# A nanobody against the helical face of a Fic-like domain

The surface covered by this nanobody was largely helical, with hydrophobic side chains bordered by polar and charged ones and a loop alongside. It belonged to a Tissierellales protein annotated as containing a Fic-like (filamentation induced by cAMP) C-terminal domain.

Target sequence, possibly a single domain: MIAKSSEHDGEHDGEHDEIQDITAKLLKFCKEPKTRVEIQEFLEIKSRSYLSQKILRPLIKGELLKLTIPDKPTSKNQKYYSNR

Starting nanobody: QVQLQESGGGLVQAGGSLRLSCAASGRTSSINFMGWFRKAPGKEREFVAAISRRKGKIYYADSVKGRFAFSRDNAKNTVYLQMNSLKPEDTAVYYCVAISVSYDSSSDFELTVYWGQGTQVTVSS

A model of the two together, with the target as the first chain:
């Protein structure tokens, strides 16, 4: 317990660790389609804009994450998935 | 800036084994995720296995868990996928993927996804 708190004193190091793990966690979570709200709750990310611009868009552009309704990107029924 | 080269694919009978390799080159120090996806005929590309760089945690798709083993050699910037007890359903083109994370001076970050060319695995019955 005490050793864990000393290893996380640096905010910069902790930030890097979380980002390095986010993609693997997200891809496994989205093996079944998930809504943006479900993803936000799972990753504990409050900002819709941050999630969309910094995480979802690069993964979709890179074809690691896909849309259930790709021809209507702003659909209220949109979901995101990595497996089908 | 990152190049990925897969190898080790081929034709194998059901129940057999293959070992895939993926060598990364270029700016490999920024890679925080490496993994394998596969594309079977008539199906969309699906996740197979991945490792997070920092924690070394390995993730598997349920369909391959217990049969496939992911490993890495950091000195060679190479990841491996040992595939055992192969089934005809494992027939696919297997792709290596890497995600690099670069940070700018404002503590912001950018993710970039890199794919290999793929290696064919064919499992005959």
């Amino acid at each position: 317990m005490i050793a864990k708190s000393s290893e996380h004193d640096g905010e910069h190091d902790g930030e890097h660790d979380e980002i390095q793990d986010i993609t693997a966690k997200l891809l496994k979570f989205c093996k079944e389609p998930k809504t943006r709200v479900e993803i936000q709750e799972f990753l504990e990310i409050k900002s819709r804009s941050y999630l969309s611009q910094k995480i979802l868009r690069p993964l979709i552009k890179g074809e690691l994450l896909k849309l259930t309704i790709p021809d209507k990107p702003t659909s209220k029924n949109q979901k995101y998935y990595s497996n089908r | 800036q990152v190049q990925l080269q897969e190898s080790g694919g081929g034709l194998v009978q059901a129940g057999g084994s293959l070992r895939l390799s993926c060598a990364a080159s270029g700016r490999t120090s920024s890679i925080n995720f490496m993994g394998w996806f596969r594309k079977a005929p008539g199906k969309e590309r699906e996740f197979v296995a991945a490792i997070s760089r920092r924690k070394g945690k390995i993730y598997y798709a349920d369909s391959v868990k217990g049969r496939f083993a992911f490993s890495r050699d950091n000195a060679k910037n190479t990841v491996y996928l040992q595939m055992n007890s192969l089934k005809p359903e494992d027939t696919a083109v297997y792709y290596c993927v890497a995600i690099s994370v670069s940070y700018d001076s404002s503590s912001d970050f950018e993710l970039t996804v890199y794919w290999g060319q793929g290696t064919q695995v064919t499992v005959s019955s």

Residues are numbered sequentially along each chain, without an antibody numbering scheme. Each round made several swaps in the baseline, the best binder so far, and only an improvement replaced it. All structures and outcomes here came from computer prediction, and none was measured in the laboratory.

## CDR2 and CDR3 across the helices and loop

Round 1 combined Y59F/V113F. In CDR2, Y59 rested on target A24, while V113 in CDR3 lay against target G62 and L64. Predicted binding was greatly reduced. No reliable placement of the binder emerged, leaving no contacts to interpret. A ring may have been too bulky at position 113, although the lost tyrosine hydroxyl could also have mattered.

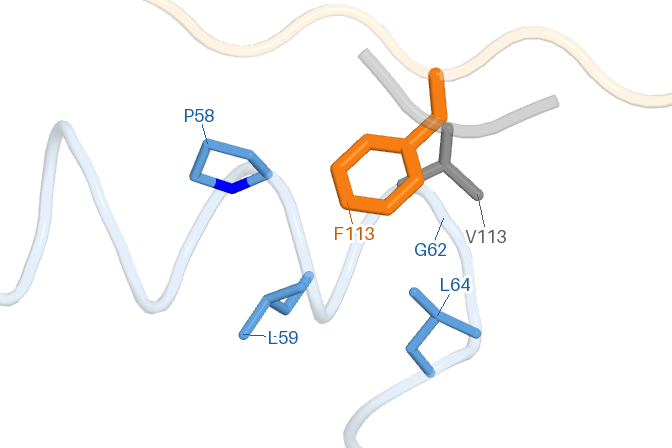
V113F is shown near target P58, L59, G62 and L64, with the old side chain gray, the new one orange and target residues blue. Here and below, any dashes link polar atoms that lie close in one sampled model; the text counts only contacts that most of the models share.

Round 2 made S52T/R53S in CDR2. S52 only grazed target Q20 and D21, and R53 had no lasting partner. The predicted effect was positive, and both swaps entered the baseline. T52 now leaned on target Q20 and S53 hydrogen-bonded to it, while binder K55 stopped packing against target D21. Short hydroxyl side chains plausibly suited this polar patch, though neither swap could be credited alone.

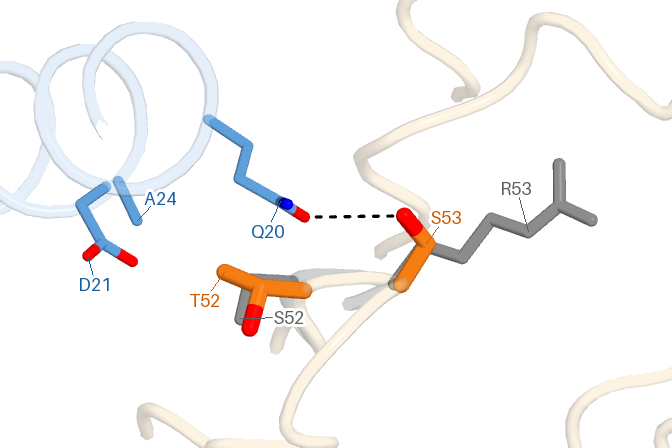
S52T/R53S is shown beside target Q20, D21 and A24.

Round 3 brought S107G/F109Y to CDR3. S107 brushed target E15, and F109 nestled against target I19, Y50 and K54, with a backbone hydrogen bond to that lysine. The pair was predicted to be damaging. Y109 kept those contacts and added a hydrogen bond to target Y50, while G107 had no steady partner. The contacts did not explain the decline, but removing water from the new hydroxyl may have cost more than its bond returned.

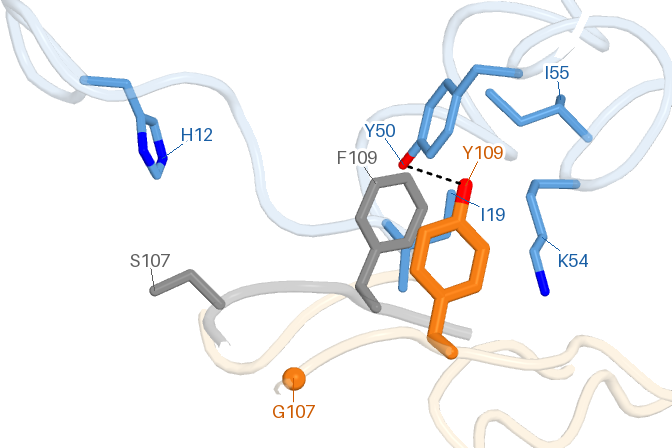
S107G/F109Y appears with target I19, Y50, K54 and I55.

Round 4 tested R54Y/Y103L. In CDR2, R54 lay against target D17 in a salt bridge and made a backbone hydrogen bond to target Q20. Y103 in CDR3 skimmed target I19. Predicted binding was reduced. Y54 only brushed target D17, Q20 and D21, and L103 found no partner. Losing the charge pair was a plausible cause, inseparable here from losing the ring at position 103.

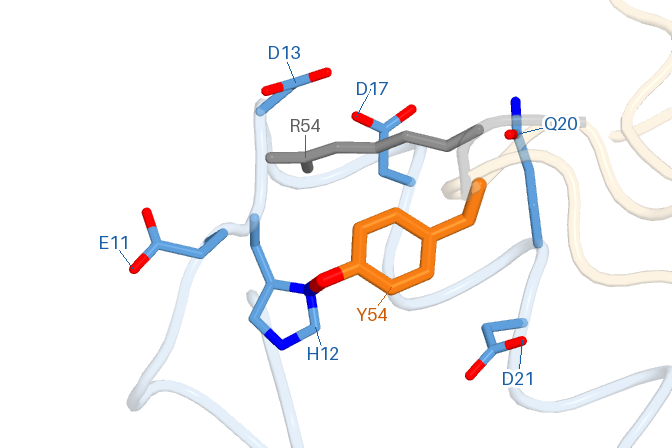
R54Y is drawn with target D13, D17, Q20 and D21.

Round 5 placed V97L/F109D/V113S in CDR3. Both valines touched target L64, V113 also met target G62, and F109 covered target I19, Y50 and K54. The predicted effect was strongly negative, and the complex could not be modelled with confidence. Putting a charge and a small polar group at two hydrophobic contacts probably removed much of the packing.

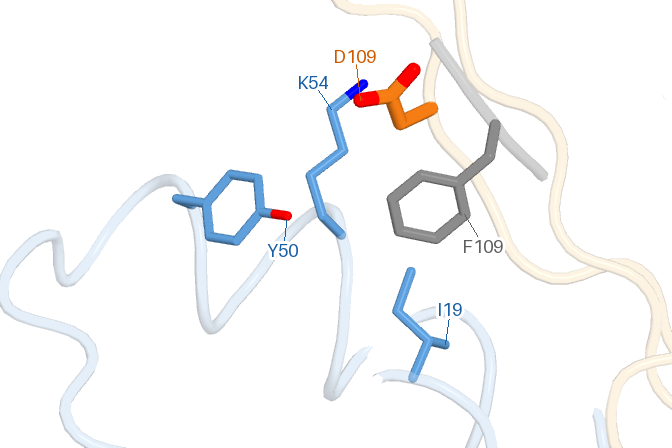
F109D is shown near target I19, Y50 and K54.

## The middle of CDR3 and its surroundings

Round 6 paired S102I/S107G in CDR3. S102 had no persistent contact, and S107 only just reached target E15. Predicted binding was improved, and both swaps were kept. Neither new residue engaged the target steadily, so the contacts offered no explanation, though the loop's preferred shape may have changed. Since S107G also featured in round 3, F109Y became the likelier cause of that loss.

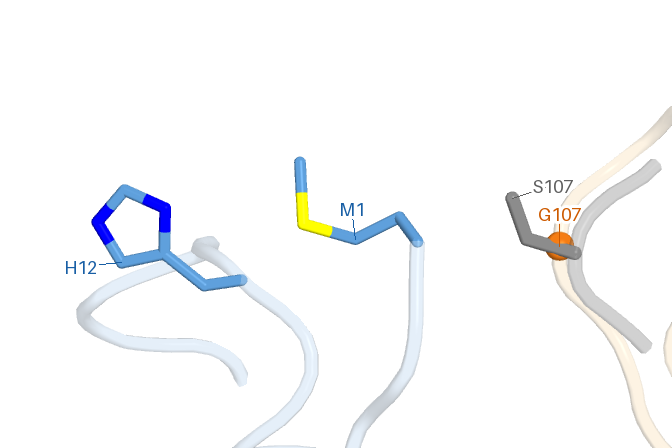
S107G is drawn with target M1 and H12.

Round 7 introduced N32K/F109P. N32 in CDR1 rested on target Q20, and F109 still met target I19, Y50 and K54. Predicted binding was essentially unchanged, so the baseline stayed. In a shifted pose, K32 still touched target Q20, and P109 kept target I19 and Y50 but lost K54. Binder V97 also left target L64, and binder V113 left target L59. Proline cannot donate a backbone hydrogen bond, but a new salt bridge from binder E110 to target K54 may have compensated.

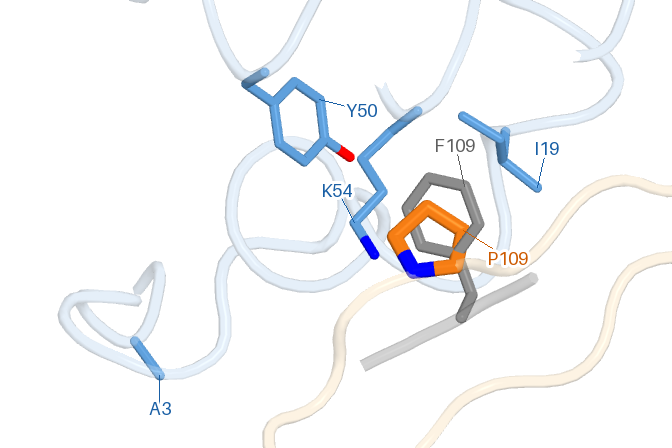
F109P appears beside target I19, Y50 and K54.

Round 8 applied V97S/Y103R/F109W to CDR3. V97 had contacted target L64, Y103 target H16, and F109 its usual patch around target Y50. The combination was predicted to be damaging. W109 kept the phenylalanine's contacts and reached target H16, but S97 and R103 barely met their partners. Thinner packing at those positions may have outweighed anything the larger ring added.

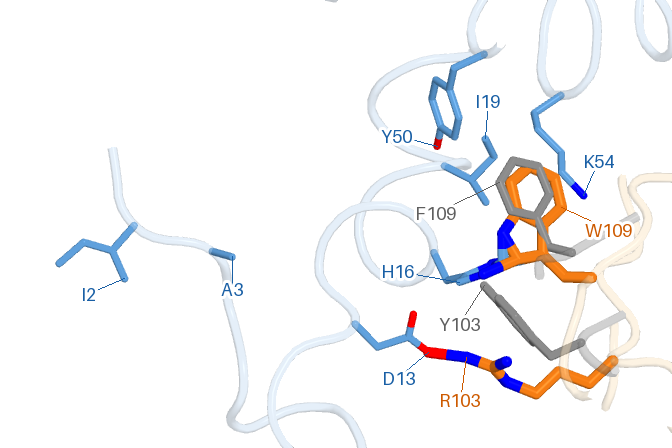
Y103R/F109W is shown with target H16, I19, Y50 and K54.

Round 9 made T52I/L111F/V113L. T52 lightly touched target Q20 and A24. In CDR3, L111 sat on target P58, and V113 on target L59, G62 and L64. Predicted binding was sharply reduced, with no trustworthy arrangement of the two chains. Every swap added bulk, which suggested crowding without locating it.

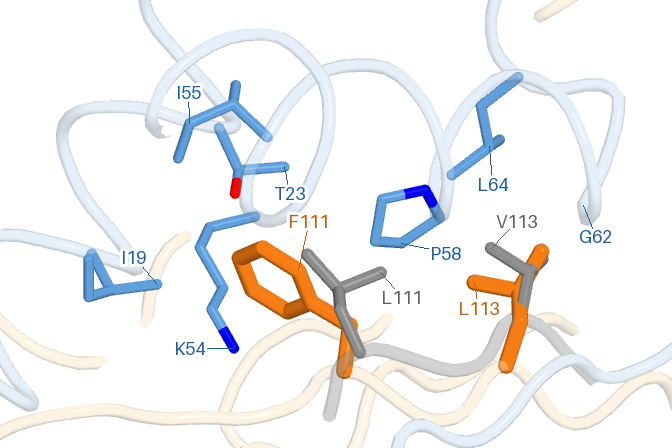
L111F/V113L is drawn near target I55, P58, G62 and L64.

Round 10 combined T52R/Y103G/F109Y. Beforehand, T52 grazed target Q20 and A24, Y103 leaned on target H16, and F109 spanned target I19, Y50 and K54. The predicted effect was negative. R52 lay against target D21 and A24 and formed a salt bridge with the aspartate, but G103 lost contact and Y109 retained only target I19. The new charge pair apparently could not offset the losses in CDR3.

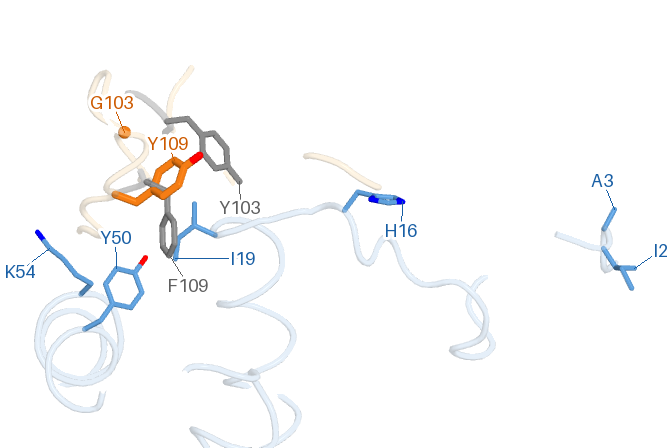
Y103G/F109Y appears with target H16, I19, Y50 and K54.

## The binder's loops around target Q20

Round 11 tested S53G/E110T. S53 made a backbone hydrogen bond to target Q20, whereas E110 in CDR3 had no regular partner. The swaps were predicted to be advantageous and joined the baseline. The G53 backbone and binder T52 now hydrogen-bonded to target D21, while T110 stayed free. In CDR1, S30 gained a backbone hydrogen bond to target Q20, and F33 replaced N32 in packing against it. Binder V113 lost target L59. A better hydrogen-bonding fit along the helix may have helped, although either swap could have produced it.

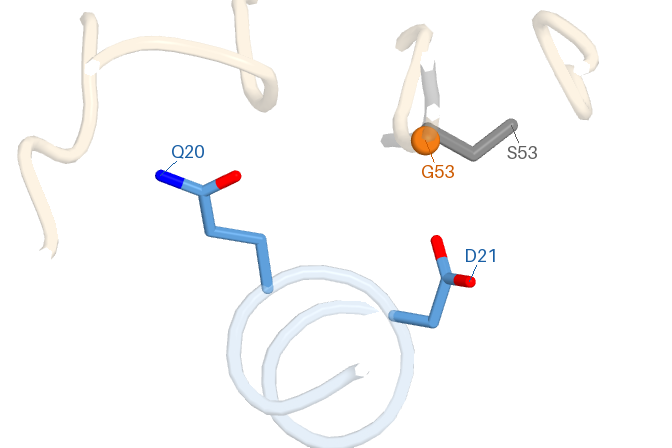
S53G is shown beside target Q20 and D21.

Round 12 introduced S30W/F33V/L111F. S30 had its backbone bond to target Q20, F33 covered target Q20 and A24, and L111 touched target P58. The predicted effect was strongly negative. W30 had no stable contact and V33 kept only target Q20, yet F111 spread over target I19, T23, I55, P58 and L59. The binder shifted, gaining a salt bridge from its E46 to target K31 but losing the backbone bonds from its N32 and I99 to target Q20. The extra packing seemed to come at the expense of alignment along the helix.

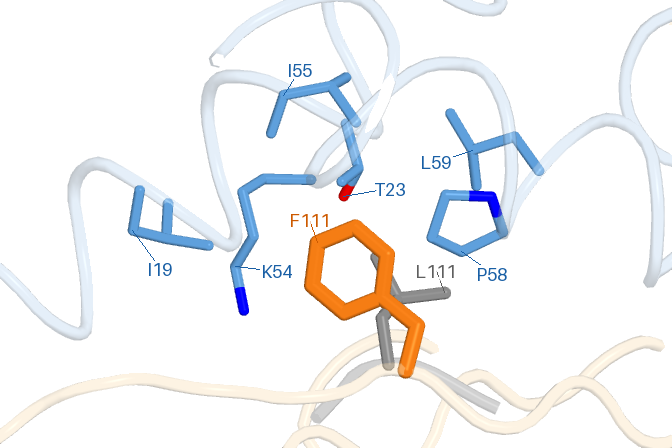
L111F is drawn among target I19, T23, I55, P58 and L59.

Round 13 made T52E/I99W/G107S. T52 hydrogen-bonded to target D21 and the backbone of target Q20. I99 in CDR3 touched target T23 and L64 and bonded through its backbone to target Q20, while G107 was free. This set was predicted to be severely damaging. E52 met target A24 but placed its negative charge near D21, W99 additionally reached target A24 and L27, and S107 remained unengaged. Binder S30 and N32 lost their backbone bonds to target Q20. Charge repulsion, tryptophan's bulk or both probably disturbed the fit.

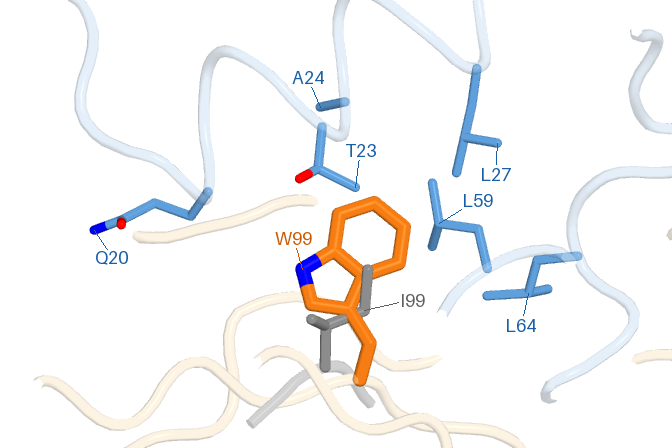
I99W appears with target Q20, T23, A24, L27 and L64.

Round 14 brought T52N/V101L/G107Y. T52 held target Q20 and D21, V101 in CDR3 rested on target I19 and Q20, and G107 had no partner. Predicted binding was greatly reduced. N52 kept only the hydrogen bond to target D21, L101 preserved the valine's contacts, and Y107 brushed target E15. Although binder R54 gained a salt bridge to target D17, binder S30 and N32 again lost their backbone bonds to target Q20. Larger side chains may have nudged CDR1 out of position.

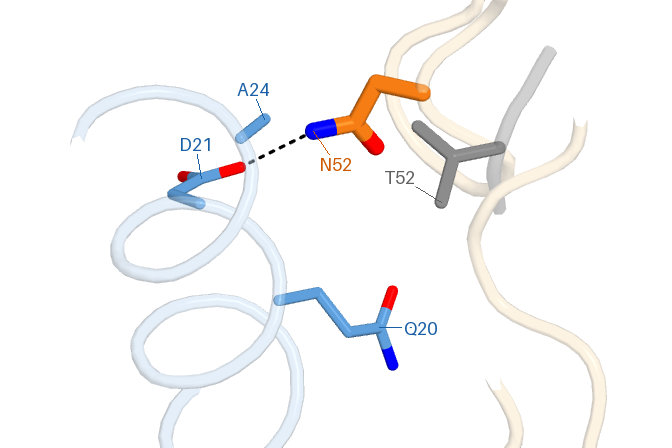
T52N is shown near target Q20, D21 and A24.

Round 15 combined N32G/G53S/K55R. N32 and G53 made backbone hydrogen bonds to target Q20 and D21 respectively, and K55 in CDR2 had no steady contact. Predicted binding was improved, and all three swaps were carried forward. G32 and S53 only grazed those partners, and R55 was free. Binder L111 gained target T23 and L59, whereas binder F33 stopped packing against target Q20 and A24 and binder T52 lost its bond to target D21. Better seating of the leucine may have helped, but these mixed changes gave no clear explanation.

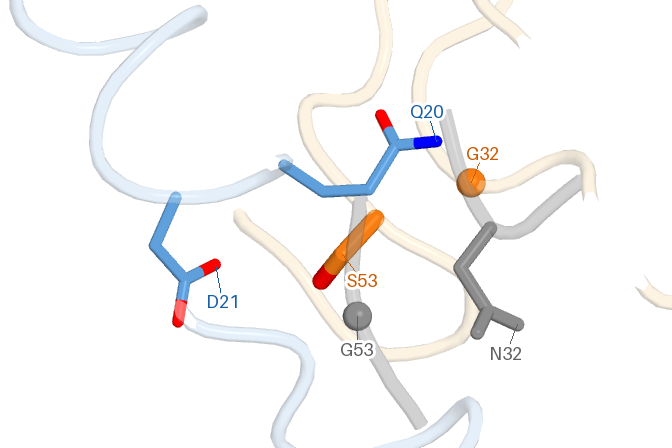
N32G/G53S is drawn beside target Q20 and D21.

Round 16 tested M34T/V101I/S106G. V101 lay against target I19 and Q20, while neither M34 in CDR1 nor S106 in CDR3 engaged the target steadily. The predicted effect was strongly negative. I101 kept the same partners, and T34 and G106 gained none. The binder moved, however, and its S30, F33 and I99 lost backbone bonds to target Q20, although its S53 gained one. Extra bulk at position 101 may have displaced it, or changing the usually buried position 34 may have reshaped CDR1.

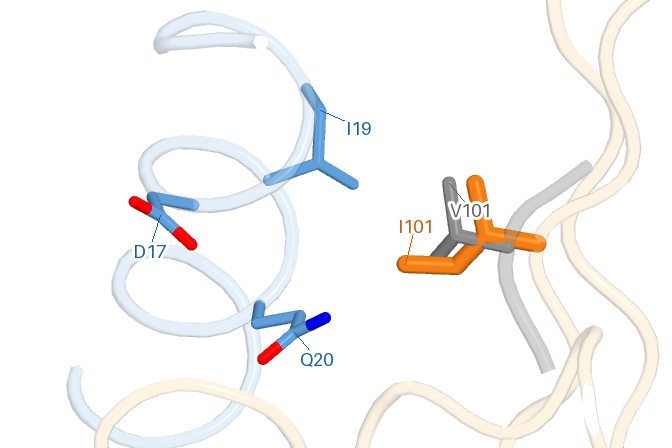
V101I appears with target D17, I19 and Q20.

## The whole interface

The best design came from round 15, with predicted binding greatly improved over the start and a confidently modelled interface. It carried N32G/S52T/R53S/K55R/S102I/S107G/E110T.

Final nanobody: QVQLQESGGGLVQAGGSLRLSCAASGRTSSIGFMGWFRKAPGKEREFVAAITSRRGKIYYADSVKGRFAFSRDNAKNTVYLQMNSLKPEDTAVYYCVAISVIYDSSGDFTLTVYWGQGTQVTVSS

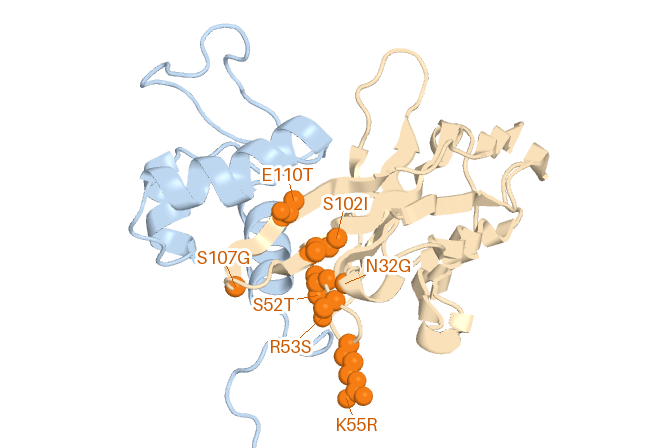
The final complex is shown with the target pale blue, the binder pale orange and side chains that differ from the start as orange spheres.

The predictions favored a binder that held target Q20 through backbone hydrogen bonds from S30, F33 and I99. Nearby, they preferred small binder residues: threonine at 52, and serine or glycine at 53.

Modest aliphatic side chains supplied much of the packing, with binder V97, I99 and V113 on target L64, V101 on target I19 and Q20, and L111 on target T23, P58 and L59. Framework F37 and W115 added aromatic cover for target L64. Phenylalanine at binder position 109 suited target I19, Y50 and K54, although proline was predicted to be tolerated alongside N32K. Binder E44, R45 and D108 provided opposite charges for target K66, E63 and K54 respectively.

The predictions disfavored combinations that enlarged binder positions 99, 101, 109, 111 or 113, made hydrophobic contacts polar, replaced Y103, or went beyond threonine's size at 52, including with an acid beside target D21. Because swaps always came in groups, these preferences remained inferences. Overall, preserving the backbone's fit around target Q20 appeared to matter more for predicted binding than adding contacts with bigger side chains.